Side-chain edits in a minibinder against a KfrB domain-containing protein

The site on this KfrB domain-containing protein from Azohydromonas lata posed a mixed chemical problem. Its strands and loops presented nonpolar side chains, which shed water when covered, beside charges and backbone groups, which need polar partners when buried. A helical binder of 73 residues had to accommodate both.

Target sequence: MRKRLIVMNGHRVLQAEQESEWVNERVEKANGLAPGLYDLFDARPADRIAPTDGVLLMLEDGLVYQQTQAGLVSHELAKFAETPSFGVDGTITYSAEGRAAFQIRNTAPSPAPRKKRR

Starting binder sequence: SNAMEDVSQVFANLIKNALSESEANRLLRELEKASSPEEMIELIKKASPYLPPRERSLIRLMIFILEAVMKEQ

Folding the sequences together gives this model.
Amino acid sequence: MRKRLIVMNGHRVLQAEQESEWVNERVEKANGLAPGLYDLFDARPADRIAPTDGVLLMLEDGLVYQQTQAGLVSHELAKFAETPSFGVDGTITYSAEGRAAFQIRNTAPSPAPRKKRR
Amino acid sequence: SNAMEDVSQVFANLIKNALSESEANRLLRELEKASSPEEMIELIKKASPYLPPRERSLIRLMIFILEAVMKEQ
């Protein structure tokens, strides 16, 4: 069953295709997701070799969906020790044992730049 | 972002996914020129016959939101 996410008007709408029609399954607040149409059915499984960068969209059917510059990527939730944060930009990496980890981009406080004396 | 900008982004994604590159690019140029919810509704209606029938529900939702924007004016 194909699913997609629509983010629009401050809300996200999860749709499932049933008998050649898109049917709304649930409506939730967007919670910071960028407006757009996210075709979850086109997501590619992570190759689990290179780090994948992008915003984590949602969890659905045991899959964590990430929007990358190359397209949507899916990751198995079961590979994470902890459920990652959604609506957040970051990187997913895999250990040699196949465990997934998510690191939020720009999570460290920016050190205050010292002005050089001139 | 406001509701009109959100609808614009979703519509842009829809036509890029459903139409040929040349047809989508033509509609995207028209979308850039649309400055009111009324103009955007007309463009969506113009595109609707060329979109797959399964997109009917999303088309109705986009128009519904734009009509609500019009009432707030």
């Amino acid at each position: 069953m194909r699913k997609r996410l629509i983010v629009m008007n401050g809300h996200r709408v999860l749709q499932a295709e049933q008998e050649s029609e898109w049917v709304n399954e649930r409506v939730e607040k967007a919670n910071g997701l960028a407006p757009g149409l996210y075709d979850l059915f086109d997501a590619r499984p992570a190759d689990r070799i290179a780090p994948t960068d992008g915003v984590l969209l949602m969890l659905e059917d045991g899959l964590v969906y990430q929007q990358t510059q190359a397209g949507l990527v899916s990751h198995e939730l079961a590979k994470f020790a902890e459920t990652p944060s959604f609506g957040v930009d970051g990187t997913i990496t895999y250990s040699a044992e196949g465990r997934a980890a998510f690191q939020i981009r720009n999570t460290a406080p920016s050190p205050a730049p010292r002005k050089k004396r001139r | 972002s406001n509701a009109m900008e959100d609808v614009s982004q979703v519509f842009a994604n829809l036509i890029k996914n459903a139409l040929s590159e040349s047809e989508a690019n033509r509609l995207l140029r028209e979308l850039e020129k649309a400055s009111s919810p009324e103009e955007m509704i007309e463009l969506i209606k113009k595109a609707s016959p060329y979109l797959p029938p399964r997109e009917r529900s999303l088309i109705r939702l986009m128009i519904f939101i734009l009509e609500a924007v019009m009432k707030e004016q």

The starting binder met the site with helices 1 and 4. Each mutant was built on and compared with the best design so far, termed the reference. All structures and effects on binding were computed, and none was tested experimentally.

Mutant 1. Changing Q to N at position 9 made the binder much worse at binding, by prediction. Binder Q9 had rested against target P35, and the shorter amide left no reliable model of the complex. That contact alone did not explain so large a loss, and the edit was dropped.

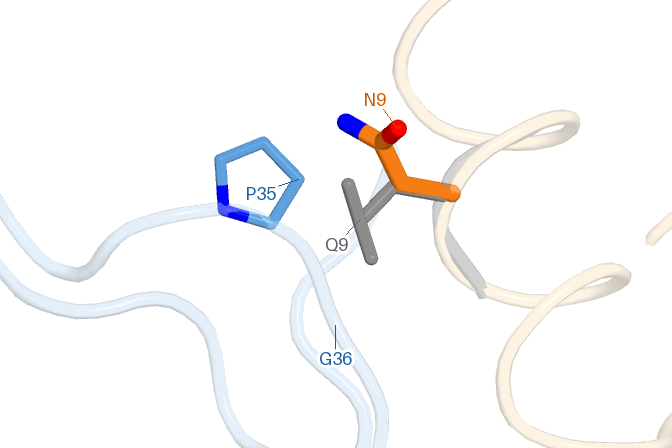
Q to N at position 9 near target P35 and G36, with the old side chain gray, the new one orange and target residues blue. The close-ups each come from a single predicted structure, whose polar contacts are dashed; a bond that most other predictions lack is treated as absent in the text.

Mutant 2. The binder was changed from N to V at position 13 and from E to D at position 55. Severe impairment of predicted binding followed. Binder N13 had hydrogen-bonded to the backbone of target L37, while E55 had paired with target R4 and hydrogen-bonded to W22. Valine has no polar side chain and aspartate has less reach, so either could have caused the uncertain placement. Neither was kept.

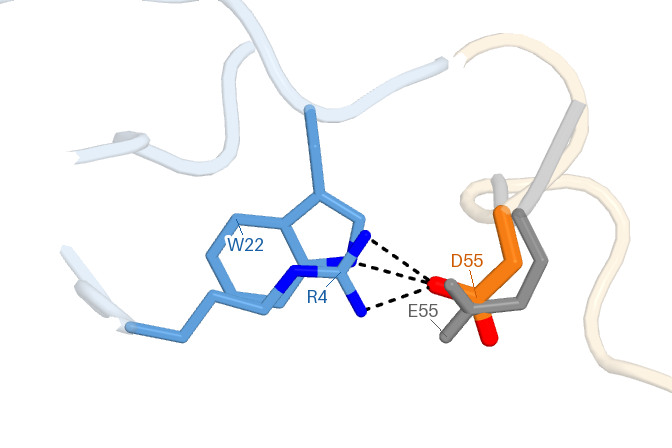
E to D at position 55, with target R4 and W22.

Mutant 3. Relative to the reference, N to R at position 17 seemed to favor complex formation in the model. Binder N17 had hydrogen-bonded to target D39. Arginine formed a salt bridge there, lay against D39 and L37, and hydrogen-bonded to the L37 backbone, probably helped by its length and positive charge. Binder V10 and L58 also gained contact with target L37. This mutant became the reference.

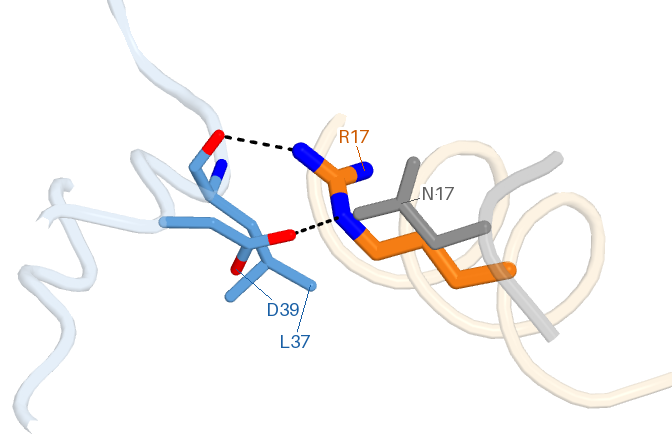
N to R at position 17, with target L37 and D39.

Mutant 4. Replacing M with Y at position 62 greatly weakened predicted binding. Binder M62 had nestled against target M8, and with tyrosine the complex could not be modeled with confidence. A rigid, hydroxyl-bearing ring may have fitted poorly where a flexible nonpolar chain had sat. The reference stood.

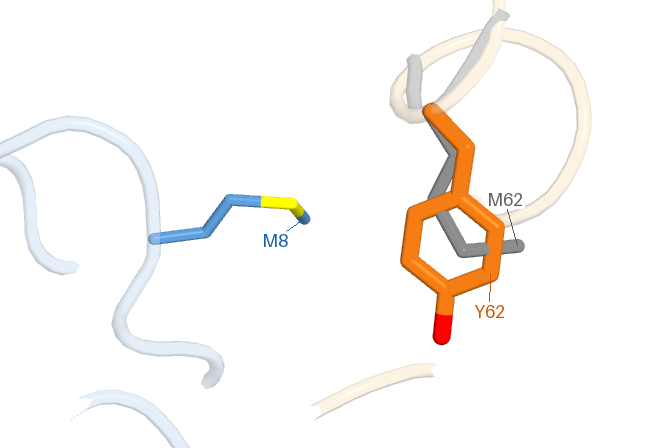
M to Y at position 62, with target M8.

Mutant 5. The edits were N to Q at position 13 and S to I at position 57, and computed binding was enhanced. Binder Q13 retained the hydrogen bond to the target L37 backbone and also reached G36. Position 57 traded a hydrogen bond to the backbone of target W22 for packing against E21, and binder R56 gained a salt bridge to that glutamate. The contacts of binder E55 with target W22 and binder L58 with target L37 were lost. Both edits were carried forward, their contributions unresolved.

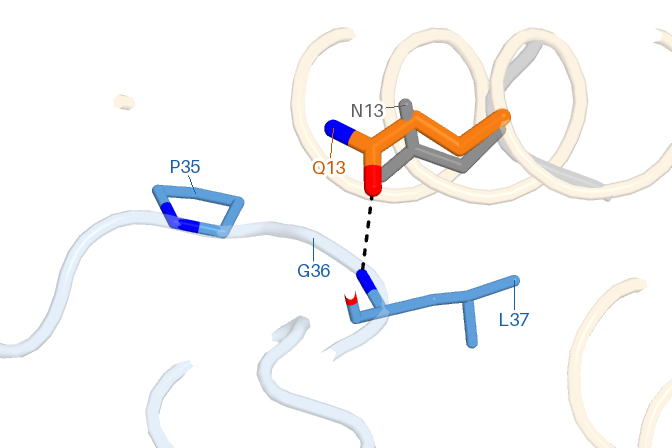
N to Q at position 13, with target P35, G36 and L37.

Mutant 6. Against the new reference, L to E at position 14 with E to R at position 55 strongly disfavored the modeled complex. Binder L14 had only grazed target L37, whereas E14 packed against it and paired with target R4. However, binder R55 put a positive charge beside R4 in place of the original salt bridge. Repulsion plausibly outweighed the new pairing, although neither edit was tried alone. Both were discarded.

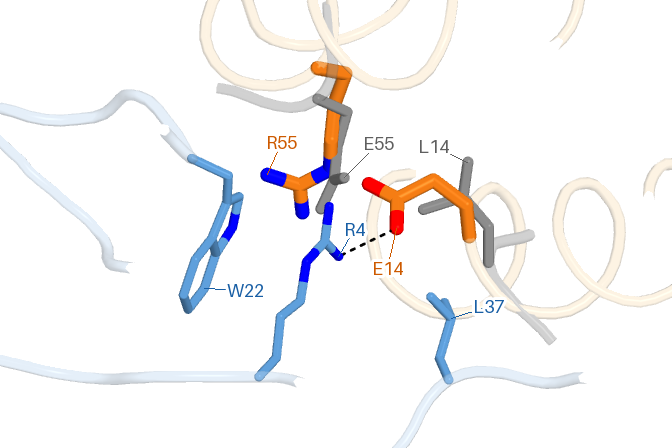
L to E at position 14 and E to R at position 55, with target R4, W22 and L37.

Mutant 7. Changing A to N at position 3 and M to K at position 62 made predicted binding far worse. The binder shifted pose, and position 3 lost its marginal contact with target N9. Binder K62 merely brushed target M8 and N9, where methionine had packed on M8. A charge at this nonpolar contact was the likelier cause. Neither edit was retained.

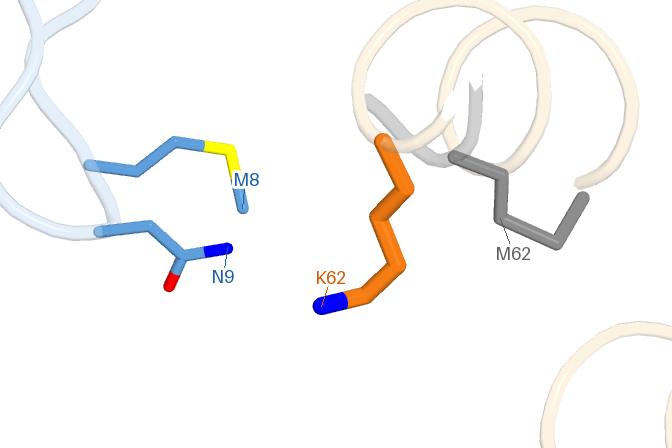
M to K at position 62 near target M8 and N9, with the old binder laid onto the new pose.

Mutant 8. The binder was changed from R to K at position 54, with essentially no net effect on predicted binding. Lysine preserved the salt bridge to target E17, the packing on E21 and W22, and the main-chain hydrogen bond with W22. Relieving the close approach to like-charged target R2 brought no evident benefit, and arginine stayed.

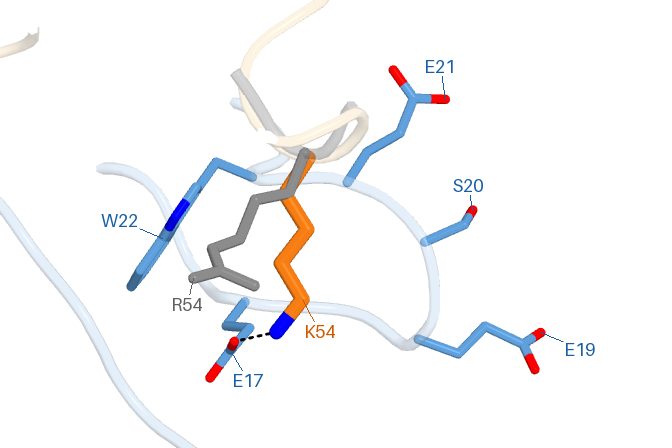
R to K at position 54, with target E17, E19, S20, E21 and W22.

Mutant 9. Relative to the reference, V to T at position 10 with R to A at position 56 seemed to disfavor the modeled complex greatly. Binder V10 had touched target I6, M8, G36 and L37, but threonine held only M8 and L37. Binder A56 could not maintain the salt bridge to target E21. Either the hydroxyl in a nonpolar patch or the lost charge could have been responsible, and both edits were dropped.

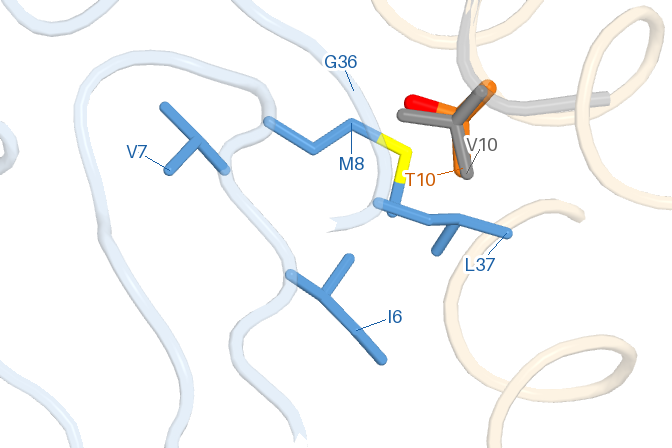
V to T at position 10, with target I6, V7, M8, G36 and L37.

Mutant 10. Replacing I with R at position 57 and L with R at position 58 sharply reduced predicted binding. Binder I57 had leaned on target E21 and binder L58 on target I6, but no dependable arrangement emerged with the arginines. Bringing a charge against I6, near positive target R4, may have been especially costly. The reference was unchanged.

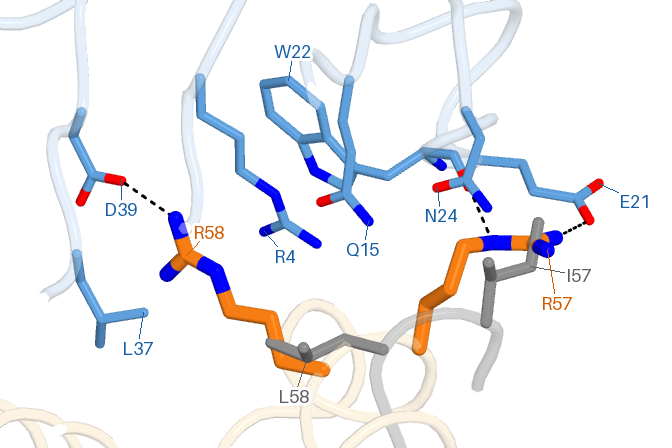
I to R at position 57 and L to R at position 58, with target R4, Q15, E21, W22, N24, L37 and D39.

Mutant 11. The edits were A to V at position 3 and Q to E at position 13, and computed binding stayed about level. Binder V3 made fuller contact with target N9. Binder E13, similar in shape to glutamine, preserved the packing on target G36 and L37 and the hydrogen bond to the L37 backbone. The pair appeared tolerated but was not adopted.

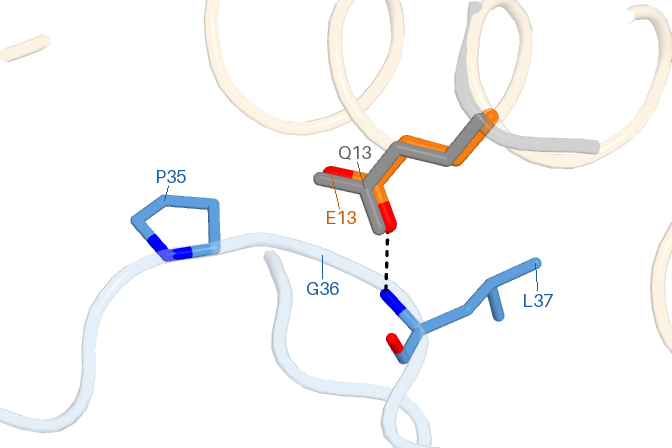
Q to E at position 13, with target P35, G36 and L37.

Mutant 12. Compared with the reference, Q to A at position 13 with L to F at position 58 disfavored the predicted complex. Binder A13 still touched target L37 but lost the backbone hydrogen bond and the G36 contact. Binder F58 spread from target I6 onto M8 and L37, while binder V10 lost contact with I6 and L37. The ring may therefore have displaced existing packing. Neither edit was kept.

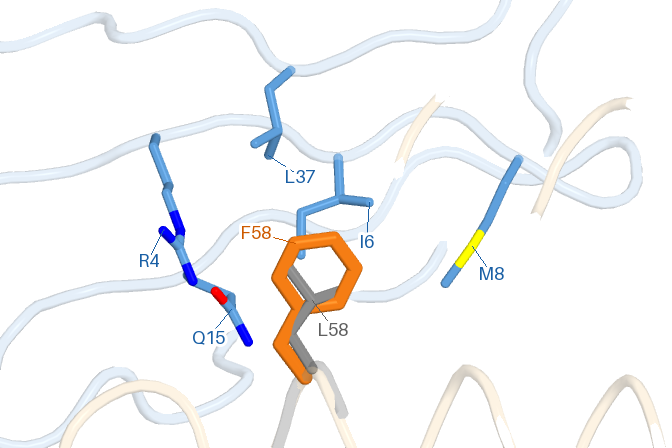
L to F at position 58, with target R4, I6, M8, Q15 and L37.

Mutant 13. Changing V to Y at position 10 and L to F at position 58 made expected binding much worse. Both original binder residues had contacted target I6, and two rings competing for that space could explain why no trustworthy pose was found. Both edits were set aside.

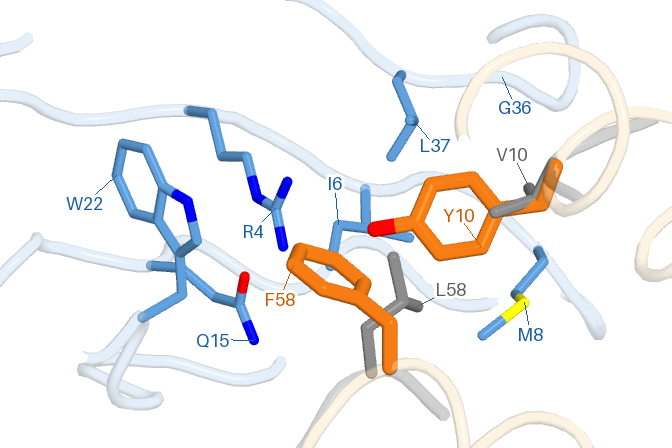
V to Y at position 10 and L to F at position 58, laid onto the earlier design's pose, with target R4, I6, M8, Q15, W22, G36 and L37.

Mutant 14. The binder was changed from D to F at position 6 and from I to T at position 65. Predicted binding was heavily impaired, and the placement became uncertain. Binder D6 had packed on target M8 and P35 and hydrogen-bonded to the N9 backbone, a bond that a phenyl ring cannot make. Threonine also offered less nonpolar surface where binder I65 had met target M8 and N9. The pair was discarded.

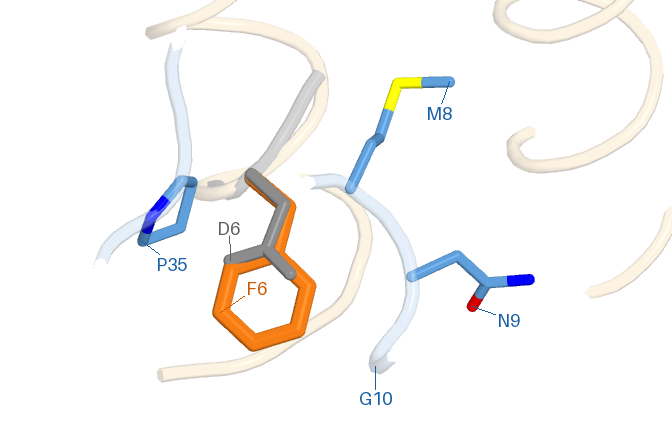
D to F at position 6, with target M8, N9, G10 and P35.

Mutant 15. Relative to the reference, Q to I at position 9 with R to S at position 54 seemed to favor the modeled complex. Binder I9 kept the contact with target P35, perhaps better matching its nonpolar ring. Binder S54 gave up the salt bridge to target E17, the packing on E21 and W22, and the proximity to R2, but retained the main-chain hydrogen bond with W22. Binder I57 gained contact with target V23. Both edits were carried forward, and neither could be credited alone.

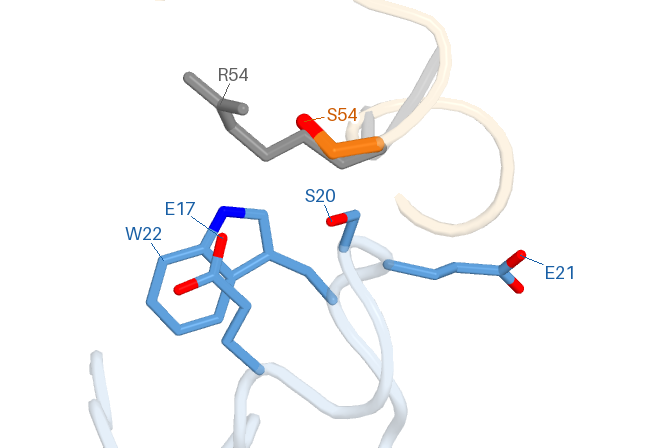
R to S at position 54, with target E17, S20, E21 and W22.

Mutant 16. Changing I to T at position 9 and I to D at position 65 left predicted binding about the same. Binder T9 only skimmed target P35 and G36. Binder D65 lost isoleucine's contact with target M8 but stayed against N9 and hydrogen-bonded to it, possibly compensating. The reference was retained.

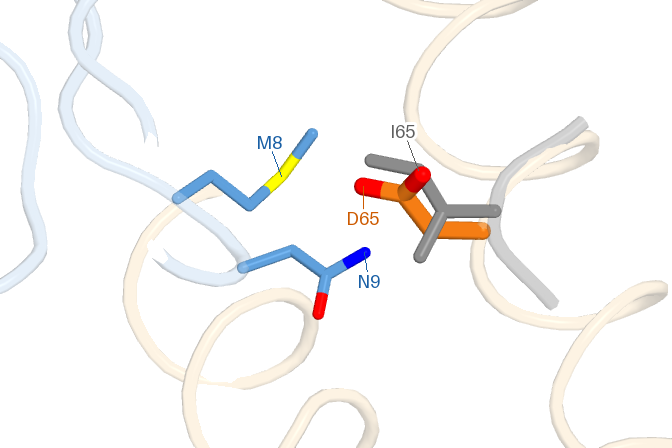
I to D at position 65, with target M8 and N9.

The best design was mutant 15, carrying I9, Q13, R17, S54 and I57. Its interface was modeled confidently, and its predicted binding was far better than that of the starting binder.

Final binder sequence: SNAMEDVSIVFAQLIKRALSESEANRLLRELEKASSPEEMIELIKKASPYLPPSERILIRLMIFILEAVMKEQ

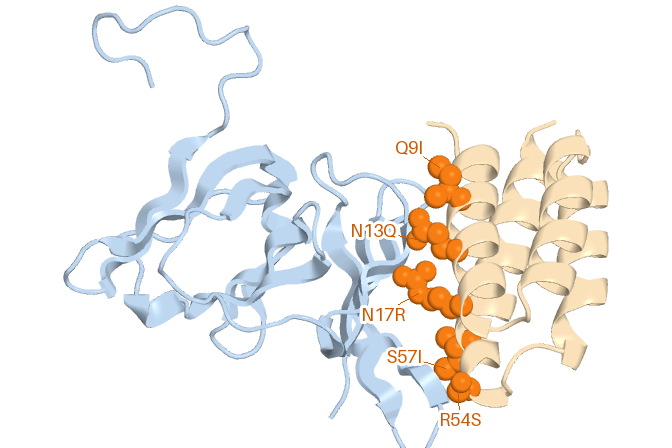
The final complex, with the target pale blue, the binder pale orange and side chains that differ from the start as orange spheres.

Overall, the predictions favored aliphatic packing on target I6, M8 and L37, supplied by binder V10, L58, L61 and M62. Mutants with aromatic, polar or charged replacements at positions 10, 58 or 62 all fared worse, although most carried a second edit. Around this core, the favored design used binder D6 and Q13 to hydrogen-bond to the target backbone at N9 and L37, with glutamate also tolerated at position 13. It matched charges by placing binder R17 at target D39, binder E55 at target R4 and binder R56 at target E21, with R17 the only gain isolated by a single edit.

The edges appeared more permissive. Isoleucine suited binder position 9 beside target P35 and position 57 beside target E21 and V23, position 54 needed no long side chain, and position 65 accepted aspartate in a paired edit. The predictions argued against asparagine at position 9, a positive charge facing target R4, losing the backbone hydrogen bonds from positions 6 and 13, and crowding or charging the nonpolar core.